Scientist: The target is a DUF6318 domain-containing protein from Geodermatophilaceae.

Target sequence: MTRRWSLRLLACLGAGALVLTGCSEKQEASDALPSSSSAAPTEDELPPLGPEDMPMPEEARTQDAAGAEAFVRYYIDLINRTSTVMDAKPLRDLSDGCRDCDRIATNTEADGAAGHSYRGGEIEIASFPAPLLKESTASIALRINQAPLSVVDAAGQSIDGGSDAYTDLPAGIGLAWDASRSTWLMTDFTVG

Starting nanobody, numbered sequentially like the target: QVQLVESGGGMVQPGGSLRLSCAASGFHFSLFSMSWVRRAPGKGPEWVSYIYSDGGSTSYADSVEGRFTISRDNAKNTLYLQMNSLKPEDTALYYCARWGHPLTLVLDWWGQGTQVTVSS

Co-folded model of the target and the binder:
């Protein structure tokens, strides 16, 4: 007997504006030809985020609807990455108060410590409507599919604890902007 | 076939305590994370508490933290919710529910629920 509940969250708040300025430095005494540009090198100076094998794309580092969408797609890619590397640290690092993000991370850490790993389970976004933005937050109501998942032991044998495929699941996303790192953070991820 | 059967509900005065049990069968209980979910009259479902498959990690909704304790006995295939300092707002049908997938946020099996009524 199976029951599923879906909860949707919508929030609207005010807006703010920030101005970015570039700096230029000129050096003329050297034949080493340093290029001076206030646009491109400034953007490359942001500390990288995410794991080395899957760094956060620059498109996710803006406080707007496009950045919010890019961040959510990246976070789902990080969830899917756990099927290959059993490393949940990026999920914790890029969330704040997200109970279900923490649950996924804890499960991954505990299964990894037990010598278990995952096969399948890939989440695919079925629909991505425009984010609802407020000054420092965003809300998105996705639809997702998920492939069947197996849990395997250290010998590579499937064990109980996996699941069948799911199709057309509603997923409610909450985001908050972290100005100190110039990134979004997951604050809510509710599926089903 | 997966079955989850809750028990231990009843009527209690404010400030009282109850202990809910959930008997699990038809699956390897010790491999699955579990939750308690409640539905108050006229309201949608509210997540109450979570416990990892080995019992090593728990979490609670803000409304119950400090008053409720989730636990499990994997040798007996049983999930528990100890509810202390009960309030009228805790009146609800309480469900035992199973998390179906470590990478999804889906509760795939639910019990029939046990009624908790807190009134003076």
């Amino acid at each position: 007997m199976t029951r599923r509940w879906s909860l949707r969250l919508l929030a609207c708040l005010g807006a703010g504006a920030l101005v970015l300025t570039g700096c230029s430095e000129k050096q003329e005494a050297s034949d080493a030809l340093p290029s001076s540009s206030s646009a491109a090198p400034t953007e490359d100076e942001l500390p990288p985020l995410g794991p080395e094998d899957m760094p956060m794309p620059e498109e996710a580092r803006t406080q707007d609807a496009a950045g919010a969408e890019a961040f959510v797609r990246y976070y789902i890619d990080l969830i899917n990455r756990t099927s290959t590397v059993m490393d949940a640290k990026p999920l914790r690092d890029l969330s704040d108060g997200c109970r279900d993000c923490d649950r996924i991370a804890t499960n991954t850490e505990a299964d990894g410590a037990a010598g278990h790993s995952y096969r399948g389970g890939e989440i695919e976004i079925a629909s991505f409507p425009a984010p609802l933005l407020k000054e420092s937050t965003a809300s998105i109501a996705l639809r997702i599919n998920q492939a069947p998942l197996s849990v395997v032991d250290a010998a590579g044998q499937s064990i109980d604890g996996g699941s069948d495929a799911y199709t057309d699941l509603p997923a409610g996303i909450g985001l908050a902007w972290d100005a100190s790192r110039s990134t979004w953070l997951m604050t809510d991820f509710t599926v089903g | 076939q997966v079955q989850l059967v809750e028990s231990g509900g009843g009527m209690v005065q404010p400030g009282g305590s109850l202990r809910l049990s959930c008997a699990a069968s038809g699956f390897h209980f010790s491999l699955f994370s579990m939750s308690w979910v409640r539905r108050a009259p006229g309201k949608g479902p509210e997540w109450v508490s979570y416990i990892y498959s080995d019992g090593g990690s728990t979490s609670y909704a803000d409304s119950v933290e400090g008053r409720f304790t989730i636990s499990r006995d994997n040798a007996k295939n049983t999930l528990y919710l100890q509810m202390n300092s009960l309030k009228p707002e805790d009146t609800a049908l309480y469900y035992c529910a199973r998390w179906g997938h470590p990478l999804t946020l889906v509760l795939d099996w639910w019990g029939q629920g046990t009624q908790v009524t807190v009134s003076s």

No binder here has been made or tested; all structures and outcomes are computed.

The first mutant changes binder Ser57 to Ile in CDR2, where serine only grazes target Thr106. Does that hurt binding?

Colleague: No, it's predicted to be essentially neutral. Isoleucine rests against Thr106, but that apparently adds little. The starting design remains the baseline.

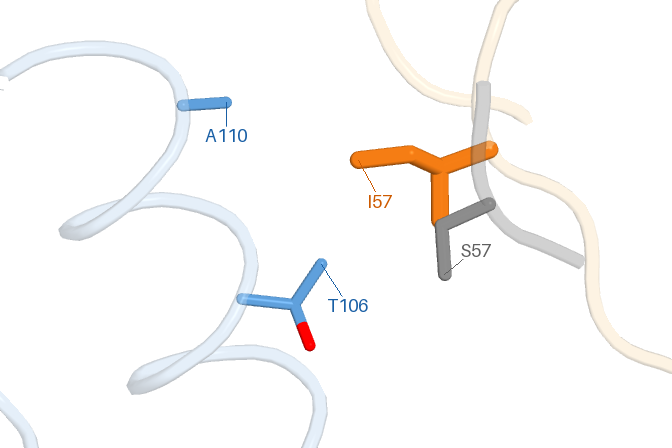
Ser57 to Ile near target Thr106 and Ala110, with the old side chain gray, the new one orange and target residues blue. Dashes in these pictures mark polar contacts in a single prediction; only those that persist from model to model count as bonds in the text.

Scientist: How does Ser57 to Ile fare together with Trp109 to Tyr, at a CDR3 position with no lasting target contact?

Colleague: It fares better in the predictions, and both replacements enter the baseline. Ile57 again meets target Thr106, while Tyr109 finds no steady partner. Since Ile57 alone is neutral, Tyr109 seems to matter, alone or in combination, though the contacts don't show why.

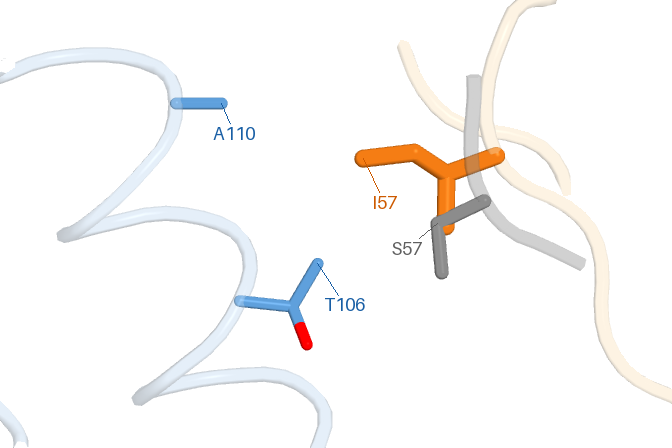
Ser57 to Ile beside target Thr106 and Ala110.

Scientist: In CDR3, Leu105 nestles against target Ile104, Phe189 and Val191, while binder Asp108 brushes target Tyr166. Is Leu105 to Phe with Asp108 to Tyr likely to make the binder stickier?

Colleague: No, it's predicted to be far less sticky. No reliable pose emerges. Phenylalanine may overcrowd that hydrophobic patch, but either replacement could be responsible.

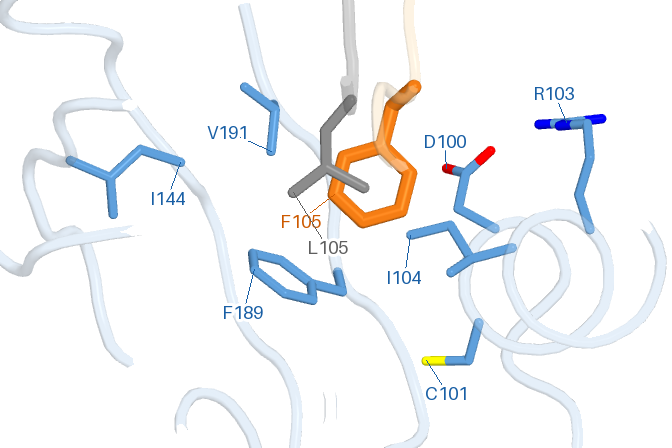
Leu105 to Phe among target residues including Ile104, Phe189 and Val191.

Scientist: Tyr50 in CDR2 lies against target Arg103 and hydrogen-bonds to target Asn107. How's binding affected by Tyr50 to Ser?

Colleague: Very negatively, the prediction says. The binder's placement becomes uncertain. Serine keeps a hydroxyl but is probably too short to reach either partner.

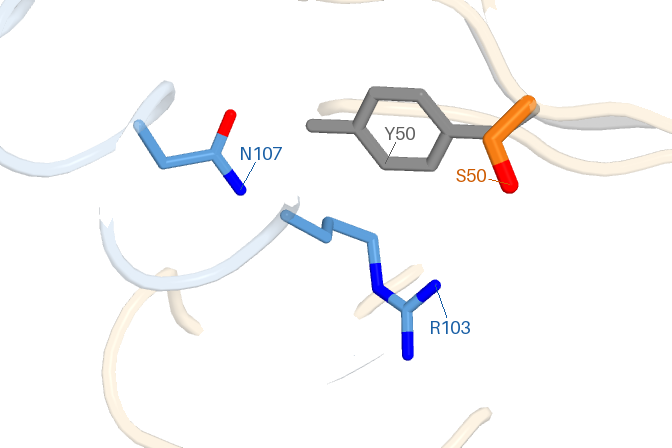
Tyr50 to Ser near target Arg103 and Asn107.

Scientist: Starting from those same tyrosine contacts, estimate whether Tyr50 to Met improves, impairs or maintains binding.

Colleague: It's expected to impair it. Methionine still touches target Arg103 but loses the Asn107 hydrogen bond. The pose shifts, and binder Thr104 leaves target Tyr166. Both replacements suggest that this position needs reach and a polar tip together.

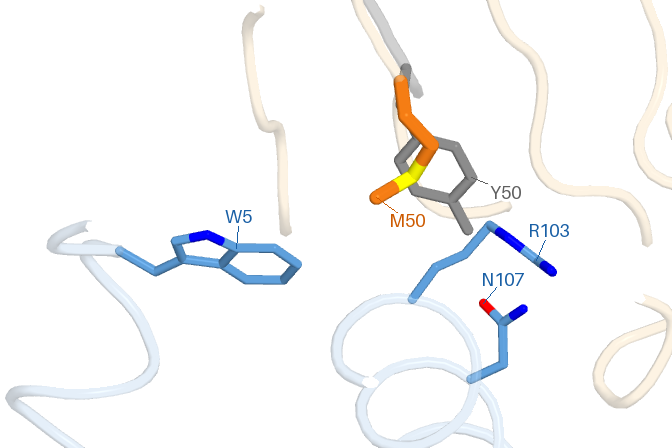
Tyr50 to Met near target Arg103 and Asn107.

Scientist: Binder Ile57 sits against target Thr106. Before I put Ile57 to Leu on an order sheet, does it hurt binding?

Colleague: Yes, predicted binding suffers. There's no dependable pose to inspect. Serine and isoleucine perform similarly, so leucine's different branching may simply fit poorly here.

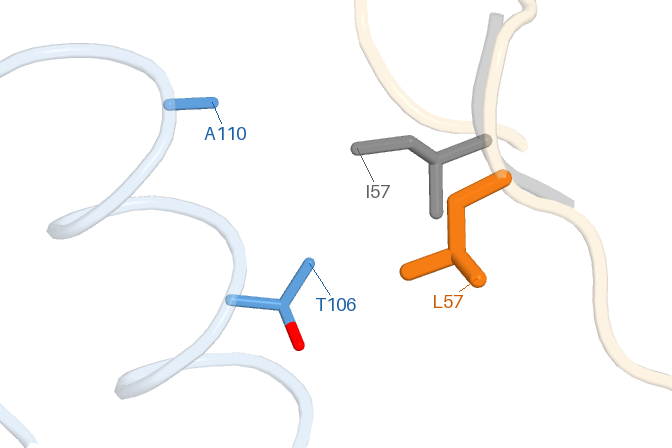
Ile57 to Leu beside target Thr106 and Ala110.

Scientist: In CDR3, Trp99 leans on target Arg103. Binder Pro102 makes a backbone hydrogen bond to that arginine and touches target Asn107 and Tyr118. How does Trp99 to Glu with Pro102 to Ile fare?

Colleague: About equally in the predictions, so neither is kept. Glu99 forms a salt bridge with Arg103, while Ile102 retains only the Tyr118 contact. As the pose shifts, binder His28 and His101 gain hydrogen bonds to target Asp160 and Gln146, respectively. However, binder Leu105 leaves target Phe189 and Val191, and binder Thr104 leaves target Tyr166. Polar gains may offset lost packing.

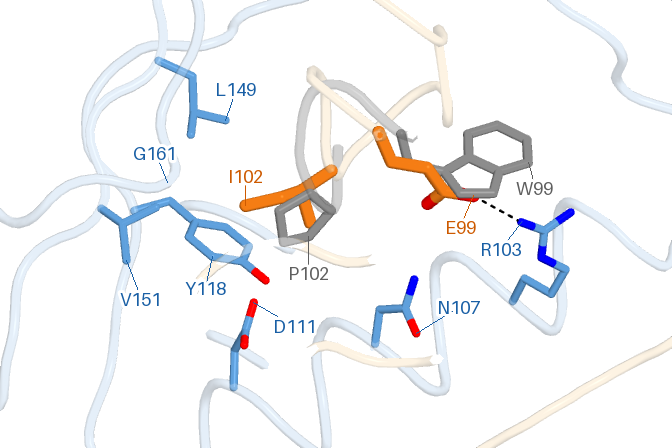
Trp99 to Glu and Pro102 to Ile, with target residues including Arg103, Asn107 and Tyr118.

Scientist: Leu31 in CDR1 touches target Ile159 and Asp160. Is Leu31 to Arg likely to make the binder stickier?

Colleague: Yes, it's predicted to be far stickier, and Arg31 joins the baseline. It keeps both contacts, and its positive charge plausibly suits the acidic Asp160. Elsewhere, binder His101 meets target Gly162, binder Leu105 meets target Asp100, and binder Thr104 trades its contact with target Tyr166 for a hydrogen bond to target Gln146.

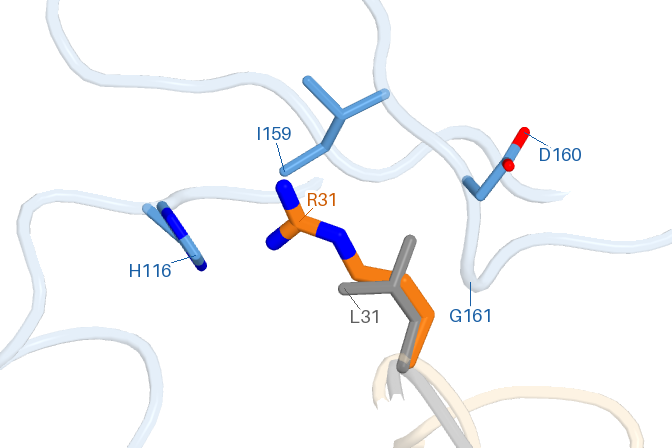
Leu31 to Arg near target Ile159, Asp160 and Gly161.

Scientist: Asp54 in CDR2 has no persistent partner on the target. How's binding affected by Asp54 to Gly?

Colleague: Positively, as modelled, so Gly54 is carried forward. It has no steady partner either, and binder Asp108 stops packing against target Tyr166, so the contacts don't explain the gain. Removing a charge or freeing the backbone might help.

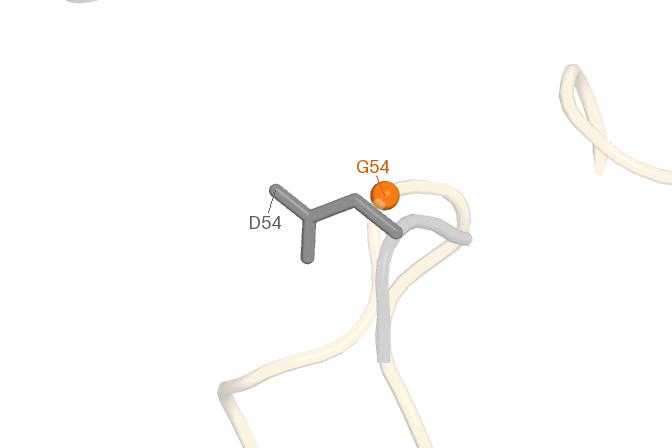
Asp54 to Gly, with no target residue close enough to draw.

Scientist: Phe32 in CDR1 covers target Gly161. Would you expect Phe32 to Met to improve, impair or maintain binding?

Colleague: It's predicted to impair it severely. Methionine still touches Gly161, so a missing contact isn't the explanation. A flat, rigid ring may cover glycine's exposed backbone better than a flexible chain does.

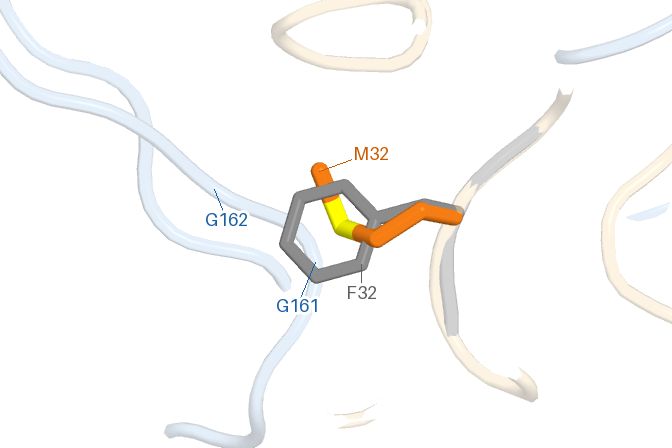
Phe32 to Met beside target Gly161 and Gly162.

Scientist: His28 in CDR1 rests against target Asp160 and hydrogen-bonds to it. Does His28 to Lys hurt binding?

Colleague: No, the computed effect is essentially neutral, and the baseline keeps histidine. Lysine touches Asp160 without the hydrogen bond, while binder His101 gains contact with target Gln146. Charge attraction may compensate for the lost bond.

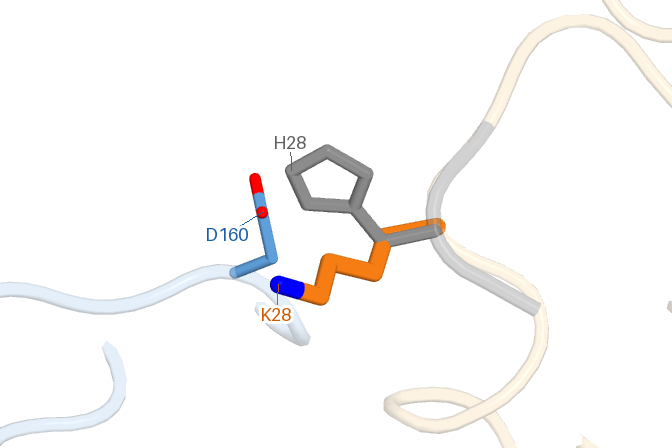
His28 to Lys beside target Asp160.

Scientist: The next mutant pairs His28 to Asn, at that same Asp160 contact, with Pro102 to Val. In this baseline, the proline touches target Asn107, Tyr118 and Val151, and its backbone hydrogen-bonds to Asn107. How does the pair fare?

Colleague: Far worse, by prediction. Asn28 preserves the interactions with Asp160. Val102 keeps Tyr118 and Val151 but exchanges Asn107 for target Gly161, bonding backbone to backbone. Binder Leu103 and Thr104 lose their hydrogen bonds to target Gln146, while binder His101 bonds to it and touches target Ser163. A rearranged CDR3 could be the cause, but neither replacement is examined alone.

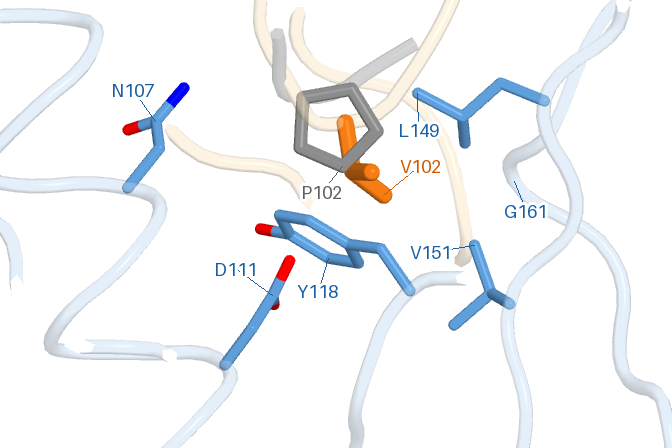
Pro102 to Val among target residues including Asn107, Tyr118, Val151 and Gly161.

Scientist: Ser33 in CDR1 skims target Asn107, and Val106 in CDR3 fits against target Tyr166 and Leu169. Is Ser33 to Pro with Val106 to Gly likely to be stickier?

Colleague: No, it's expected to be far less sticky. The binder can't be placed with confidence. Proline may distort CDR1 and glycine removes a hydrophobic side chain, but their effects can't be separated.

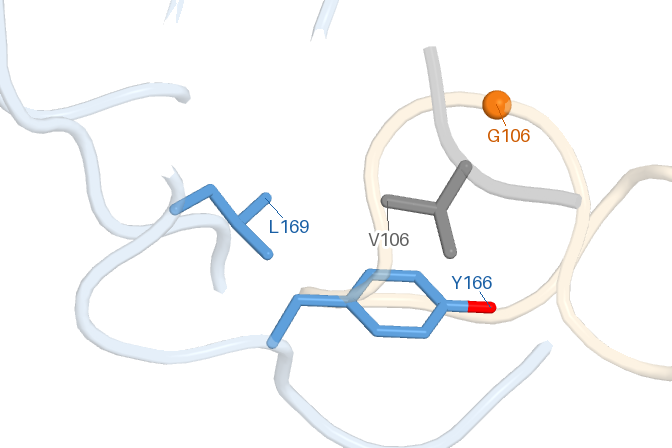
Val106 to Gly, laid onto the earlier design's pose, near target Tyr166 and Leu169.

Scientist: Tyr52 in CDR2 contacts target Ala110 and hydrogen-bonds to target Asp111. How's binding affected by Tyr52 to Ile?

Colleague: Very negatively, as computed. Isoleucine only brushes target Thr106, Asn107 and Ala110, although binder His101 gains contact with target Ser163. Losing the ring's reach and its hydroxyl probably loosens the hold on this helix.

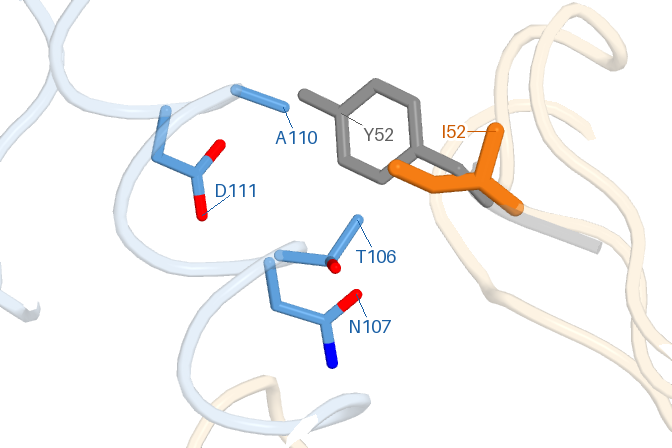
Tyr52 to Ile near target Thr106, Asn107, Ala110 and Asp111.

Scientist: Returning to binder Val106, against target Tyr166 and Leu169, estimate whether Val106 to Pro improves, impairs or maintains binding.

Colleague: It's predicted to impair it greatly. No trustworthy pose results, but proline restricts the backbone and removes its amide hydrogen, which may bend CDR3 out of shape.

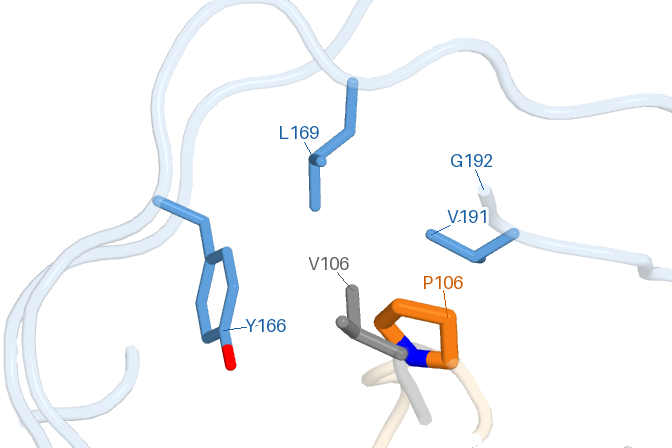
Val106 to Pro near target Tyr166, Leu169 and Val191.

Scientist: Which design ranks best overall?

Colleague: The one carrying Leu31 to Arg, Asp54 to Gly, Ser57 to Ile and Trp109 to Tyr. It's predicted to bind far better than the start, with a confidently modelled interface.

Its sequence is: QVQLVESGGGMVQPGGSLRLSCAASGFHFSRFSMSWVRRAPGKGPEWVSYIYSGGGITSYADSVEGRFTISRDNAKNTLYLQMNSLKPEDTALYYCARWGHPLTLVLDYWGQGTQVTVSS

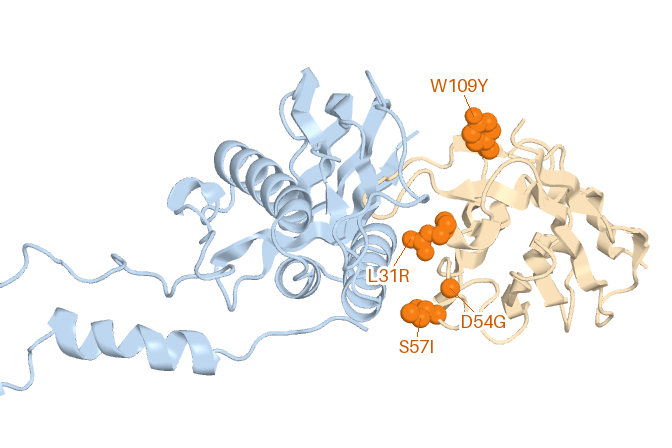
The whole final complex, with the target pale blue, the binder pale orange and side chains that differ from the start as orange spheres.

Scientist: What does this target want from a binder?

Colleague: At the target's Asp160 and Gly161 loop, the predictions favor a positively charged binder Arg31, which hydrogen-bonds to Asp160's backbone in the final design, and an aromatic Phe32. Binder position 28 accepts histidine or lysine.

Along the target's helix, they favor binder Tyr50 and Tyr52, combining ring packing with hydrogen bonds to target Asn107 and Asp111. In CDR3, they favor keeping Pro102 and the aliphatic Leu105 and Val106, though much of that evidence comes from paired replacements. Binder Gly54, and Tyr109 alongside Ile57, are also favored, for unclear reasons.

They argue against removing the binder's rings at 32, 50 and 52, placing leucine at 57, or putting proline at 106.